# Nanobody variants against a minor tail protein

A phenylalanine on a β-strand was the most distinctive residue of this site on the minor tail protein. It lay among small hydrophobic side chains, near a helical stretch that offered asparagine and aspartate as polar partners.

Target sequence: MKPVKLGMYGKGRTSWIDFRDVITAFEPFETSGAFHGTPVPKGDGVYIHMGQMPTDERDNFRAVGPDITYVVYSYVTPIAWHVDGAGWFRTNAGHSNTTKKHMGKLCGIDFQG

Starting nanobody (VHH): EVQLVESGGGVVQPGGSLRLSCAASGFTFSNYFDYWYRQAAGIERELIATIYSDGSTRYVDSVKGRFTISRDNSENTMYLQMNSLRAEDTGLYYCARFDISGGGKFYWGQGTLVTVSS

A model of the two together, with the target as the first chain:
Amino acid sequence: MKPVKLGMYGKGRTSWIDFRDVITAFEPFETSGAFHGTPVPKGDGVYIHMGQMPTDERDNFRAVGPDITYVVYSYVTPIAWHVDGAGWFRTNAGHSNTTKKHMGKLCGIDFQG
Amino acid sequence: EVQLVESGGGVVQPGGSLRLSCAASGFTFSNYFDYWYRQAAGIERELIATIYSDGSTRYVDSVKGRFTISRDNSENTMYLQMNSLRAEDTGLYYCARFDISGGGKFYWGQGTLVTVSS
């Protein structure tokens, strides 16, 4: 299935409501930039590259990899993910202005913790 | 403080059985995935068994039918029953816990050694 095209900026900007709806329906999405998301077949999460995730988040992410079912990326770094049977999780490490804007589009998701 | 402590490791002959225990303490919530991992010398830890928050279980192929993970919530303890042990099961066995309601933090025990030799 082709990714749903969503907008981060300008006249084509997509509301956080539409990002929430696409993400929680497990639909793949892309933007013109570095913000994108994709479902992950159960089991495949062991192959996910962790980009610039902090060391402690890498250990947690790797451990639940077999049960990961969706990942949201800023550039090549996972910033939010779904774990089957546990719900949604997010990084605590969004430091760049661009990543902060990506995290802002996720405000409608009910993250654990 | 949060703590996981394994016990029950030892030396056993091929074909034998061992039961490992993992005592959990200091956890505030009750919503967990619990795991057993093992590590042979010179290789990375291998996930071998999972018990999910709903009690369902999953095993890697190399231990299916021989190992059983279980959890006793009233004693805050999880177990690994290991039957039909083989030399390749030798290693350091770790319990681990994914604390779902605690923000998805992952905790490790210190390990208990299992040696399978004749």

All structures and outcomes here were computed, and none was checked by experiment. Numbering is sequential along each chain and follows no antibody scheme.

At the start, the binder's CDR3 rested Phe98 on target Val64 and Phe89, Ile100 on Ala86 and Gln112, and Phe106 on Asn60 and Ala63. Binder Phe33 covered target Gly85 and Ala86, while binder Tyr52 hydrogen-bonded to target Asp67. Each trial made substitutions in the binder that was then the running best and was compared with it.

1. F106A, in CDR3, gave a better predicted binder and became the running best. Alanine gave up the ring's contact with target Ala63 but kept the packing and backbone hydrogen bond with Asn60. Binder Tyr35 gained packing on target Val64 and a hydrogen bond to Asp67, and binder Tyr37 bonded to the Ala63 backbone, although Ile100 left target Gln112. Removing the ring may have let these tyrosines settle against the target.

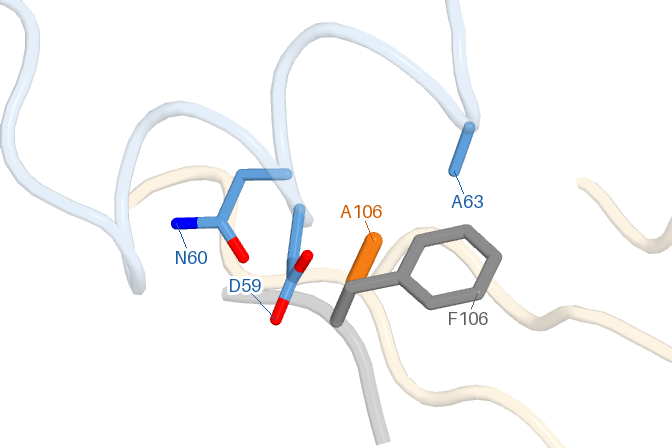
F106A with target Asp59, Asn60 and Ala63, showing the old side chain in gray, the new one in orange and target residues in blue. Throughout, dashed lines are the polar contacts of just the one model drawn; the text follows the consensus of the predictions, so the two can differ.

2. A96D, at the base of CDR3, came out far behind in the prediction. Alanine had only grazed target Ala63, and the variant could not be placed reliably on the target. A charge was probably hard to accommodate in this small space.

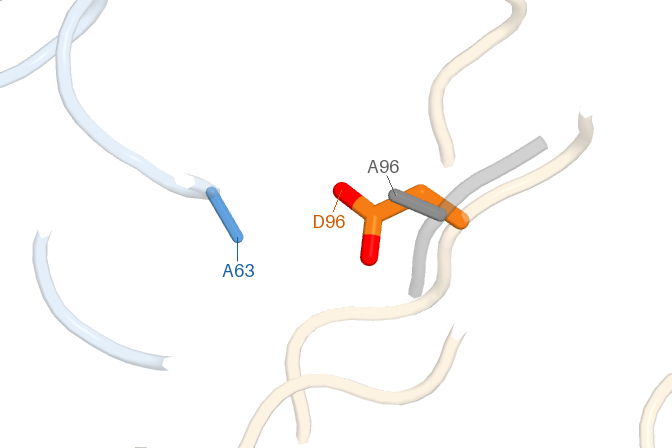
A96D beside target Ala63.

3. With K105L, in CDR3, the modelled interface deteriorated. Lysine and leucine both merely brushed target Asn60, so the contacts did not explain the decline.

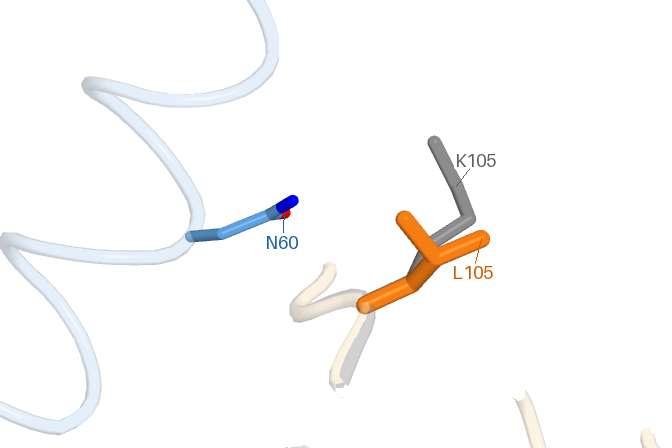
K105L beside target Asn60.

4. F98G, also in CDR3, made a far poorer predicted binder. The ring had lain against target Val64, Val83 and Phe89, and without it no dependable binding mode emerged. Glycine had no side chain to cover this hydrophobic patch and may also have loosened the loop.

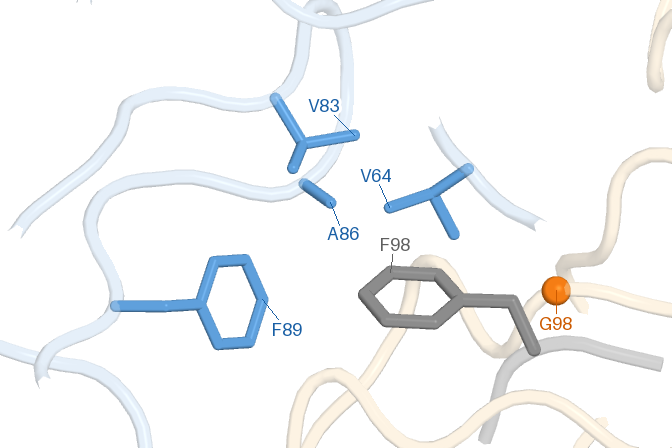
F98G with target Val64, Val83, Ala86 and Phe89.

5. Y32S/F33M, in CDR1, improved the modelled interface, and both substitutions were carried forward. Position 32 had no consistent target contact before or after. Where Phe33 had covered target Gly85 and Ala86, the flexible methionine reached Asp67, Val83 and Ala86. Binder Ile100 regained target Gln112 and the Gly104 backbone bonded to target Asn60, while Phe98 lost Val83. Methionine offered the more visible explanation, but neither substitution was tested alone.

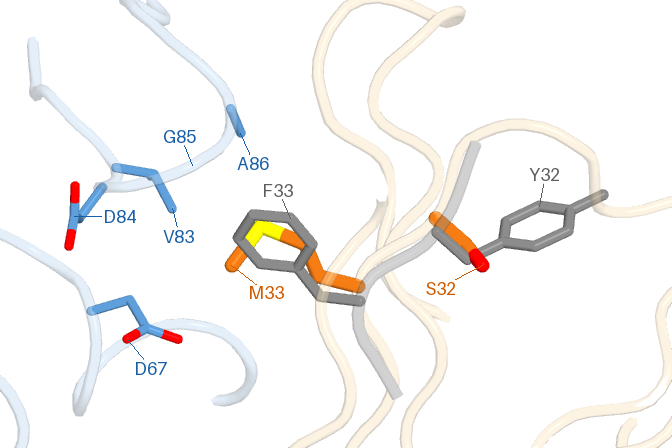
Y32S/F33M with target Asp67, Val83, Asp84, Gly85 and Ala86.

6. M33N fell behind the running best in the prediction. Asparagine exchanged the packing on target Asp67, Val83 and Ala86 for a hydrogen bond to the Asp84 backbone. Binder Phe98 recovered target Val83, but Gly104 lost its bond to Asn60. The short polar side chain apparently could not replace methionine's broader nonpolar contact.

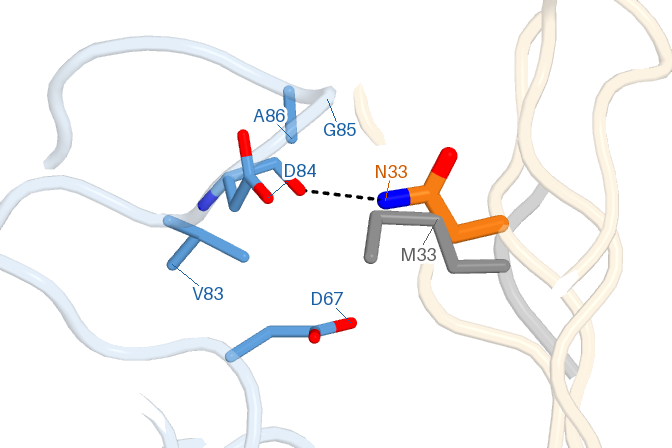
M33N with target Asp67, Val83, Asp84, Gly85 and Ala86.

7. R58Q, in CDR2, left the prediction essentially unchanged and was not kept. Arginine had pressed against target Lys42, bringing like charges together, whereas glutamine hardly reached it. Relief from repulsion may have been offset by the lost packing.

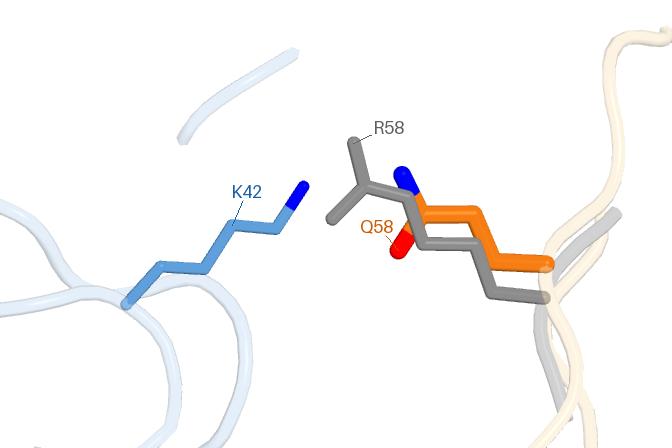
R58Q beside target Lys42.

8. I100M, in CDR3, came out about level in the prediction, so isoleucine stayed. Methionine held on to target Ala86 but not Gln112. Binder Met33 also lost target Ala86, and Gly104 its bond to Asn60. These losses cost little, suggesting some tolerance for another hydrophobic side chain of similar size.

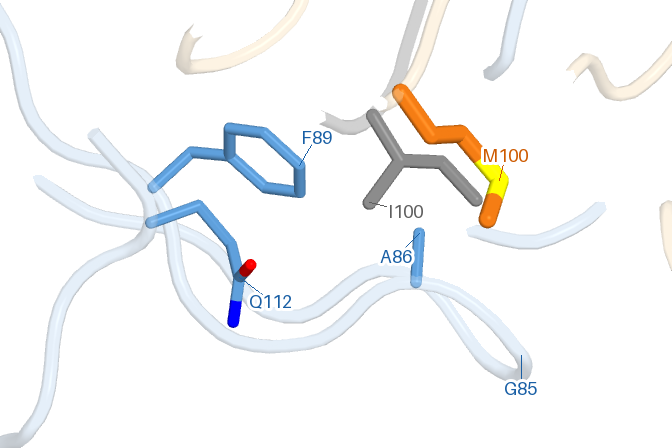
I100M with target Gly85, Ala86, Phe89 and Gln112.

9. S32Y/K105T, which restored the CDR1 tyrosine and altered CDR3, produced a much poorer predicted binder. Position 32 still made no lasting contact. Lys105 had skimmed target Asp56 and Asn60, and threonine skimmed only Asn60. Binder Met33 lost its packing on target Asp67, as did Ala106 on Asn60. Altered loop shapes or the loss of a positive charge near Asp56 could have contributed, but the effects were not separated.

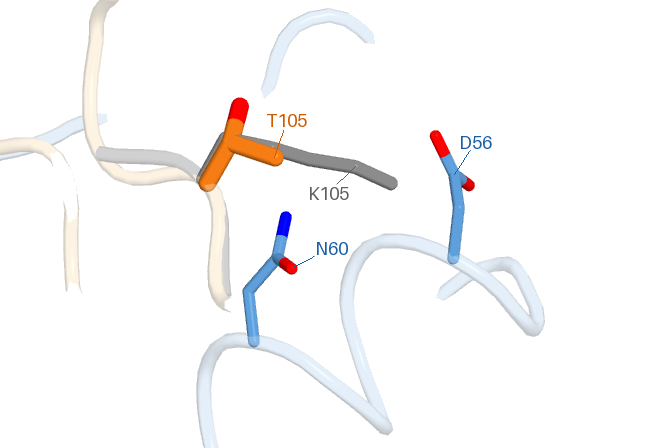
K105T with target Asp56 and Asn60.

10. With Y35V/T50D, spanning CDR1 and CDR2, the modelled interface deteriorated sharply. Tyr35 had packed against target Val64 and hydrogen-bonded to Asp67, which Thr50 lightly touched. The variant had no trustworthy placement. Valine lacked tyrosine's reach and hydroxyl, and aspartate would have put a negative charge near Asp67, so either could have been responsible.

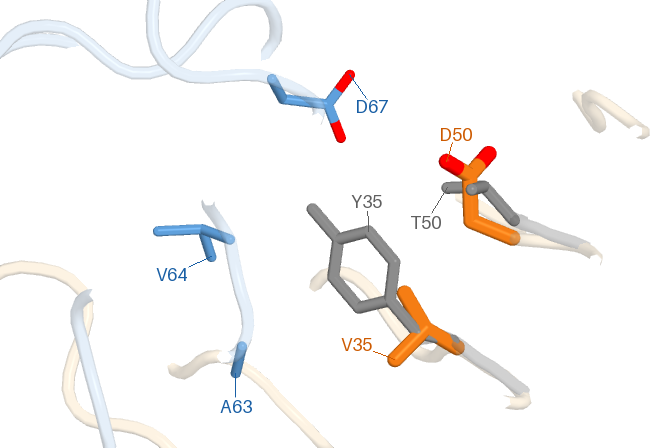
Y35V/T50D laid onto the earlier design's pose, with target Ala63, Val64 and Asp67.

11. F98L/A106Q finished far behind in the prediction. Phe98 had covered target Val64 and Phe89, and Ala106 had fitted against Asn60, but the new complex was too uncertain for its contacts to be read. Leucine may have underfilled the hydrophobic patch, or glutamine may have crowded the helix.

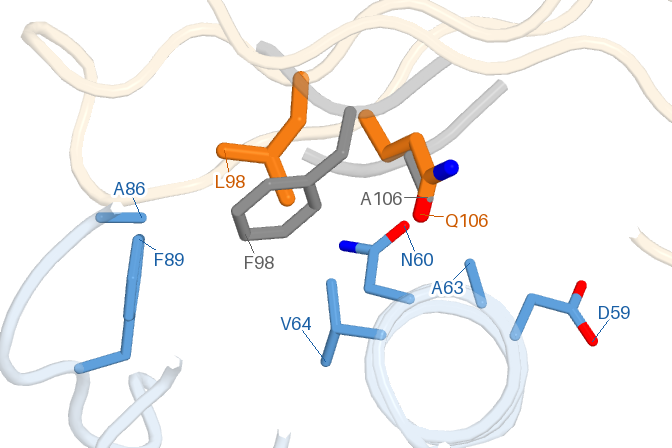
F98L/A106Q with target Asp59, Asn60, Ala63, Val64, Ala86 and Phe89.

12. F98N/I100R was a far poorer predicted binder. The original side chains had contacted target Val64, Phe89, Ala86 and Gln112, and the variant found no convincing orientation. An amide and a charged group were plausibly ill suited to this mostly nonpolar surface, though their separate costs remained unknown.

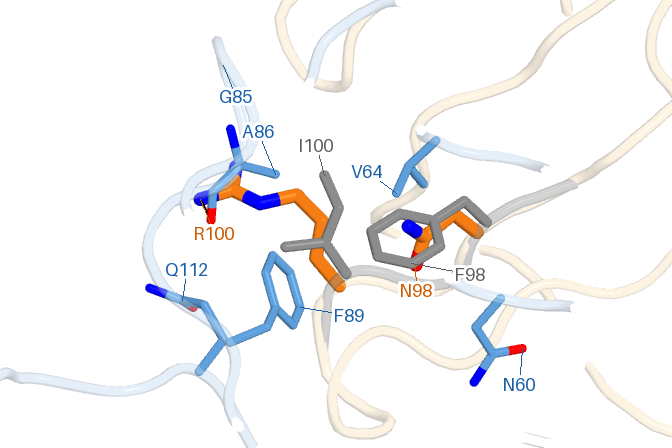
F98N/I100R with target Asn60, Val64, Gly85, Ala86, Phe89 and Gln112.

13. After F98Y/G104V, both in CDR3, the modelled interface deteriorated severely. No reliable arrangement replaced the one in which Phe98 met target Val64 and Phe89 and the Gly104 backbone bonded to Asn60. Tyrosine added a hydroxyl at a hydrophobic patch, while valine may have resisted a backbone shape open to glycine. This trial could not distinguish the two.

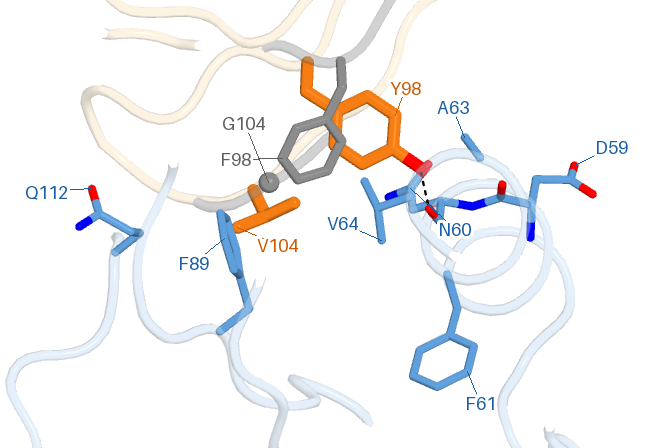
F98Y/G104V with target Asp59, Asn60, Phe61, Ala63, Val64, Phe89 and Gln112.

14. I100F/A106F trailed the running best by a wide margin in the prediction. Ile100 had rested on target Ala86 and Gln112, and Ala106 on Asn60, but with both rings present the binder's position was unresolved. Excess bulk at 106 would agree with trial 1, while the effect of Phe100 alone was unknown.

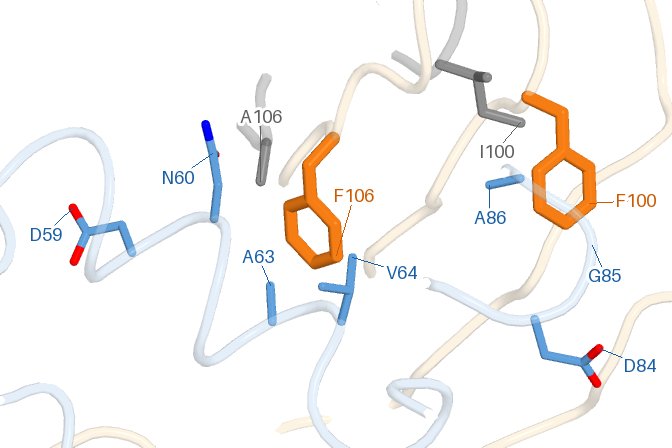
I100F/A106F with target Asp59, Asn60, Ala63, Val64, Asp84, Gly85 and Ala86.

15. G102N, in CDR3, came out ahead in the prediction and became the running best. Glycine had made no regular contact, and asparagine only brushed target Gly113. However, binder Tyr35 gained packing on target Ala63, and Phe98 on Asn60. The benefit may have been indirect, through a less flexible loop.

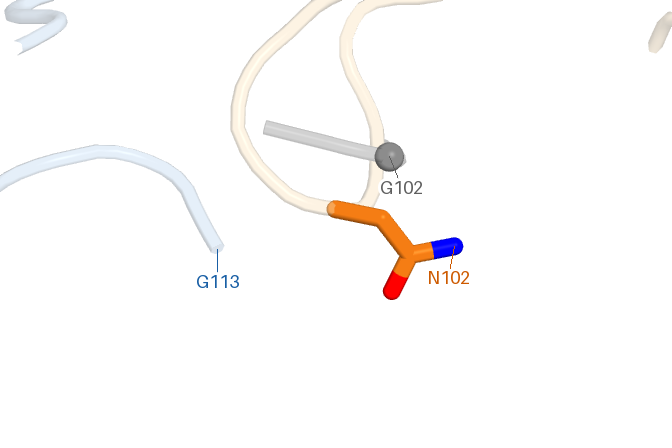
G102N beside target Gly113.

16. F98Y on its own gave a much poorer predicted binder. Tyrosine stayed on target Val64 and Phe89 but lost Asn60. Binder Tyr35 lost target Ala63, and framework Tyr37 and Trp108 lost their hydrogen bonds to the backbones of target Arg62 and Asp59, respectively. The hydroxyl seemed to disturb the fit along the helix, and could have been enough to account for trial 13.

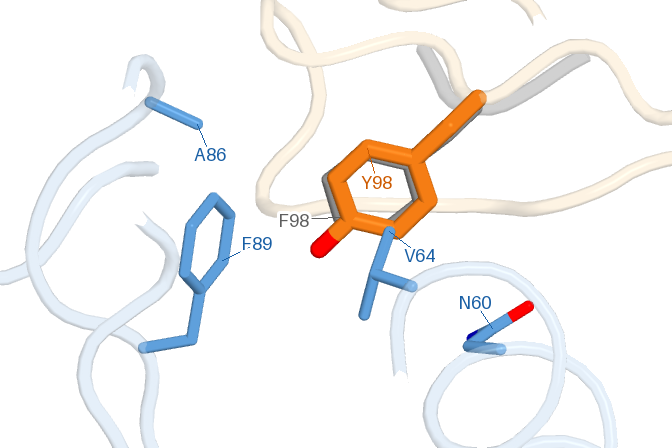
F98Y with target Asn60, Val64, Ala86 and Phe89.

The overall best design came from trial 15 and carried Y32S/F33M/G102N/F106A. It was a far better predicted binder than the start, with a confidently modelled interface.

Final sequence: EVQLVESGGGVVQPGGSLRLSCAASGFTFSNSMDYWYRQAAGIERELIATIYSDGSTRYVDSVKGRFTISRDNSENTMYLQMNSLRAEDTGLYYCARFDISNGGKAYWGQGTLVTVSS

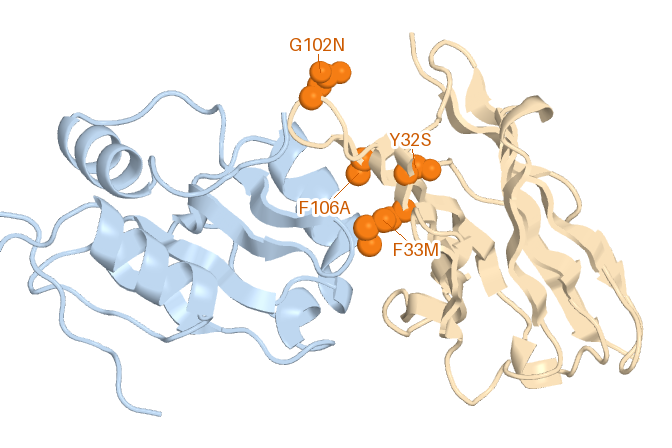
The whole final complex, with the target in pale blue, the binder in pale orange and side chains that differ from the start as orange spheres.

For this target, the predictions favored a hydrophobic center built on binder Phe98 against target Asn60, Val64 and Phe89. Beside it they favored methionine at 33, reaching target Asp67, Val83 and Ala86, and isoleucine or methionine at 100. A small residue at 106 suited the helix at Asn60. Ser32, Asn102 and Lys105 belonged to the preferred loops despite little or no direct contact.

Hydrogen bonds surrounded that center in the best model. Binder Tyr35 and Tyr52 engaged target Asp67, Tyr37 and Trp108 engaged the target's helical backbone, and the backbones of Gly104 and Ala106 engaged target Asn60. Framework Leu47 added packing on target Pro66.

The predictions disfavored every variant that replaced Phe98, even with tyrosine, as well as aspartate at 96, asparagine at 33, leucine at 105 and bulk at 106. Removing Tyr35 while placing an acid near target Asp67 was also strongly disfavored, though only tested as a pair.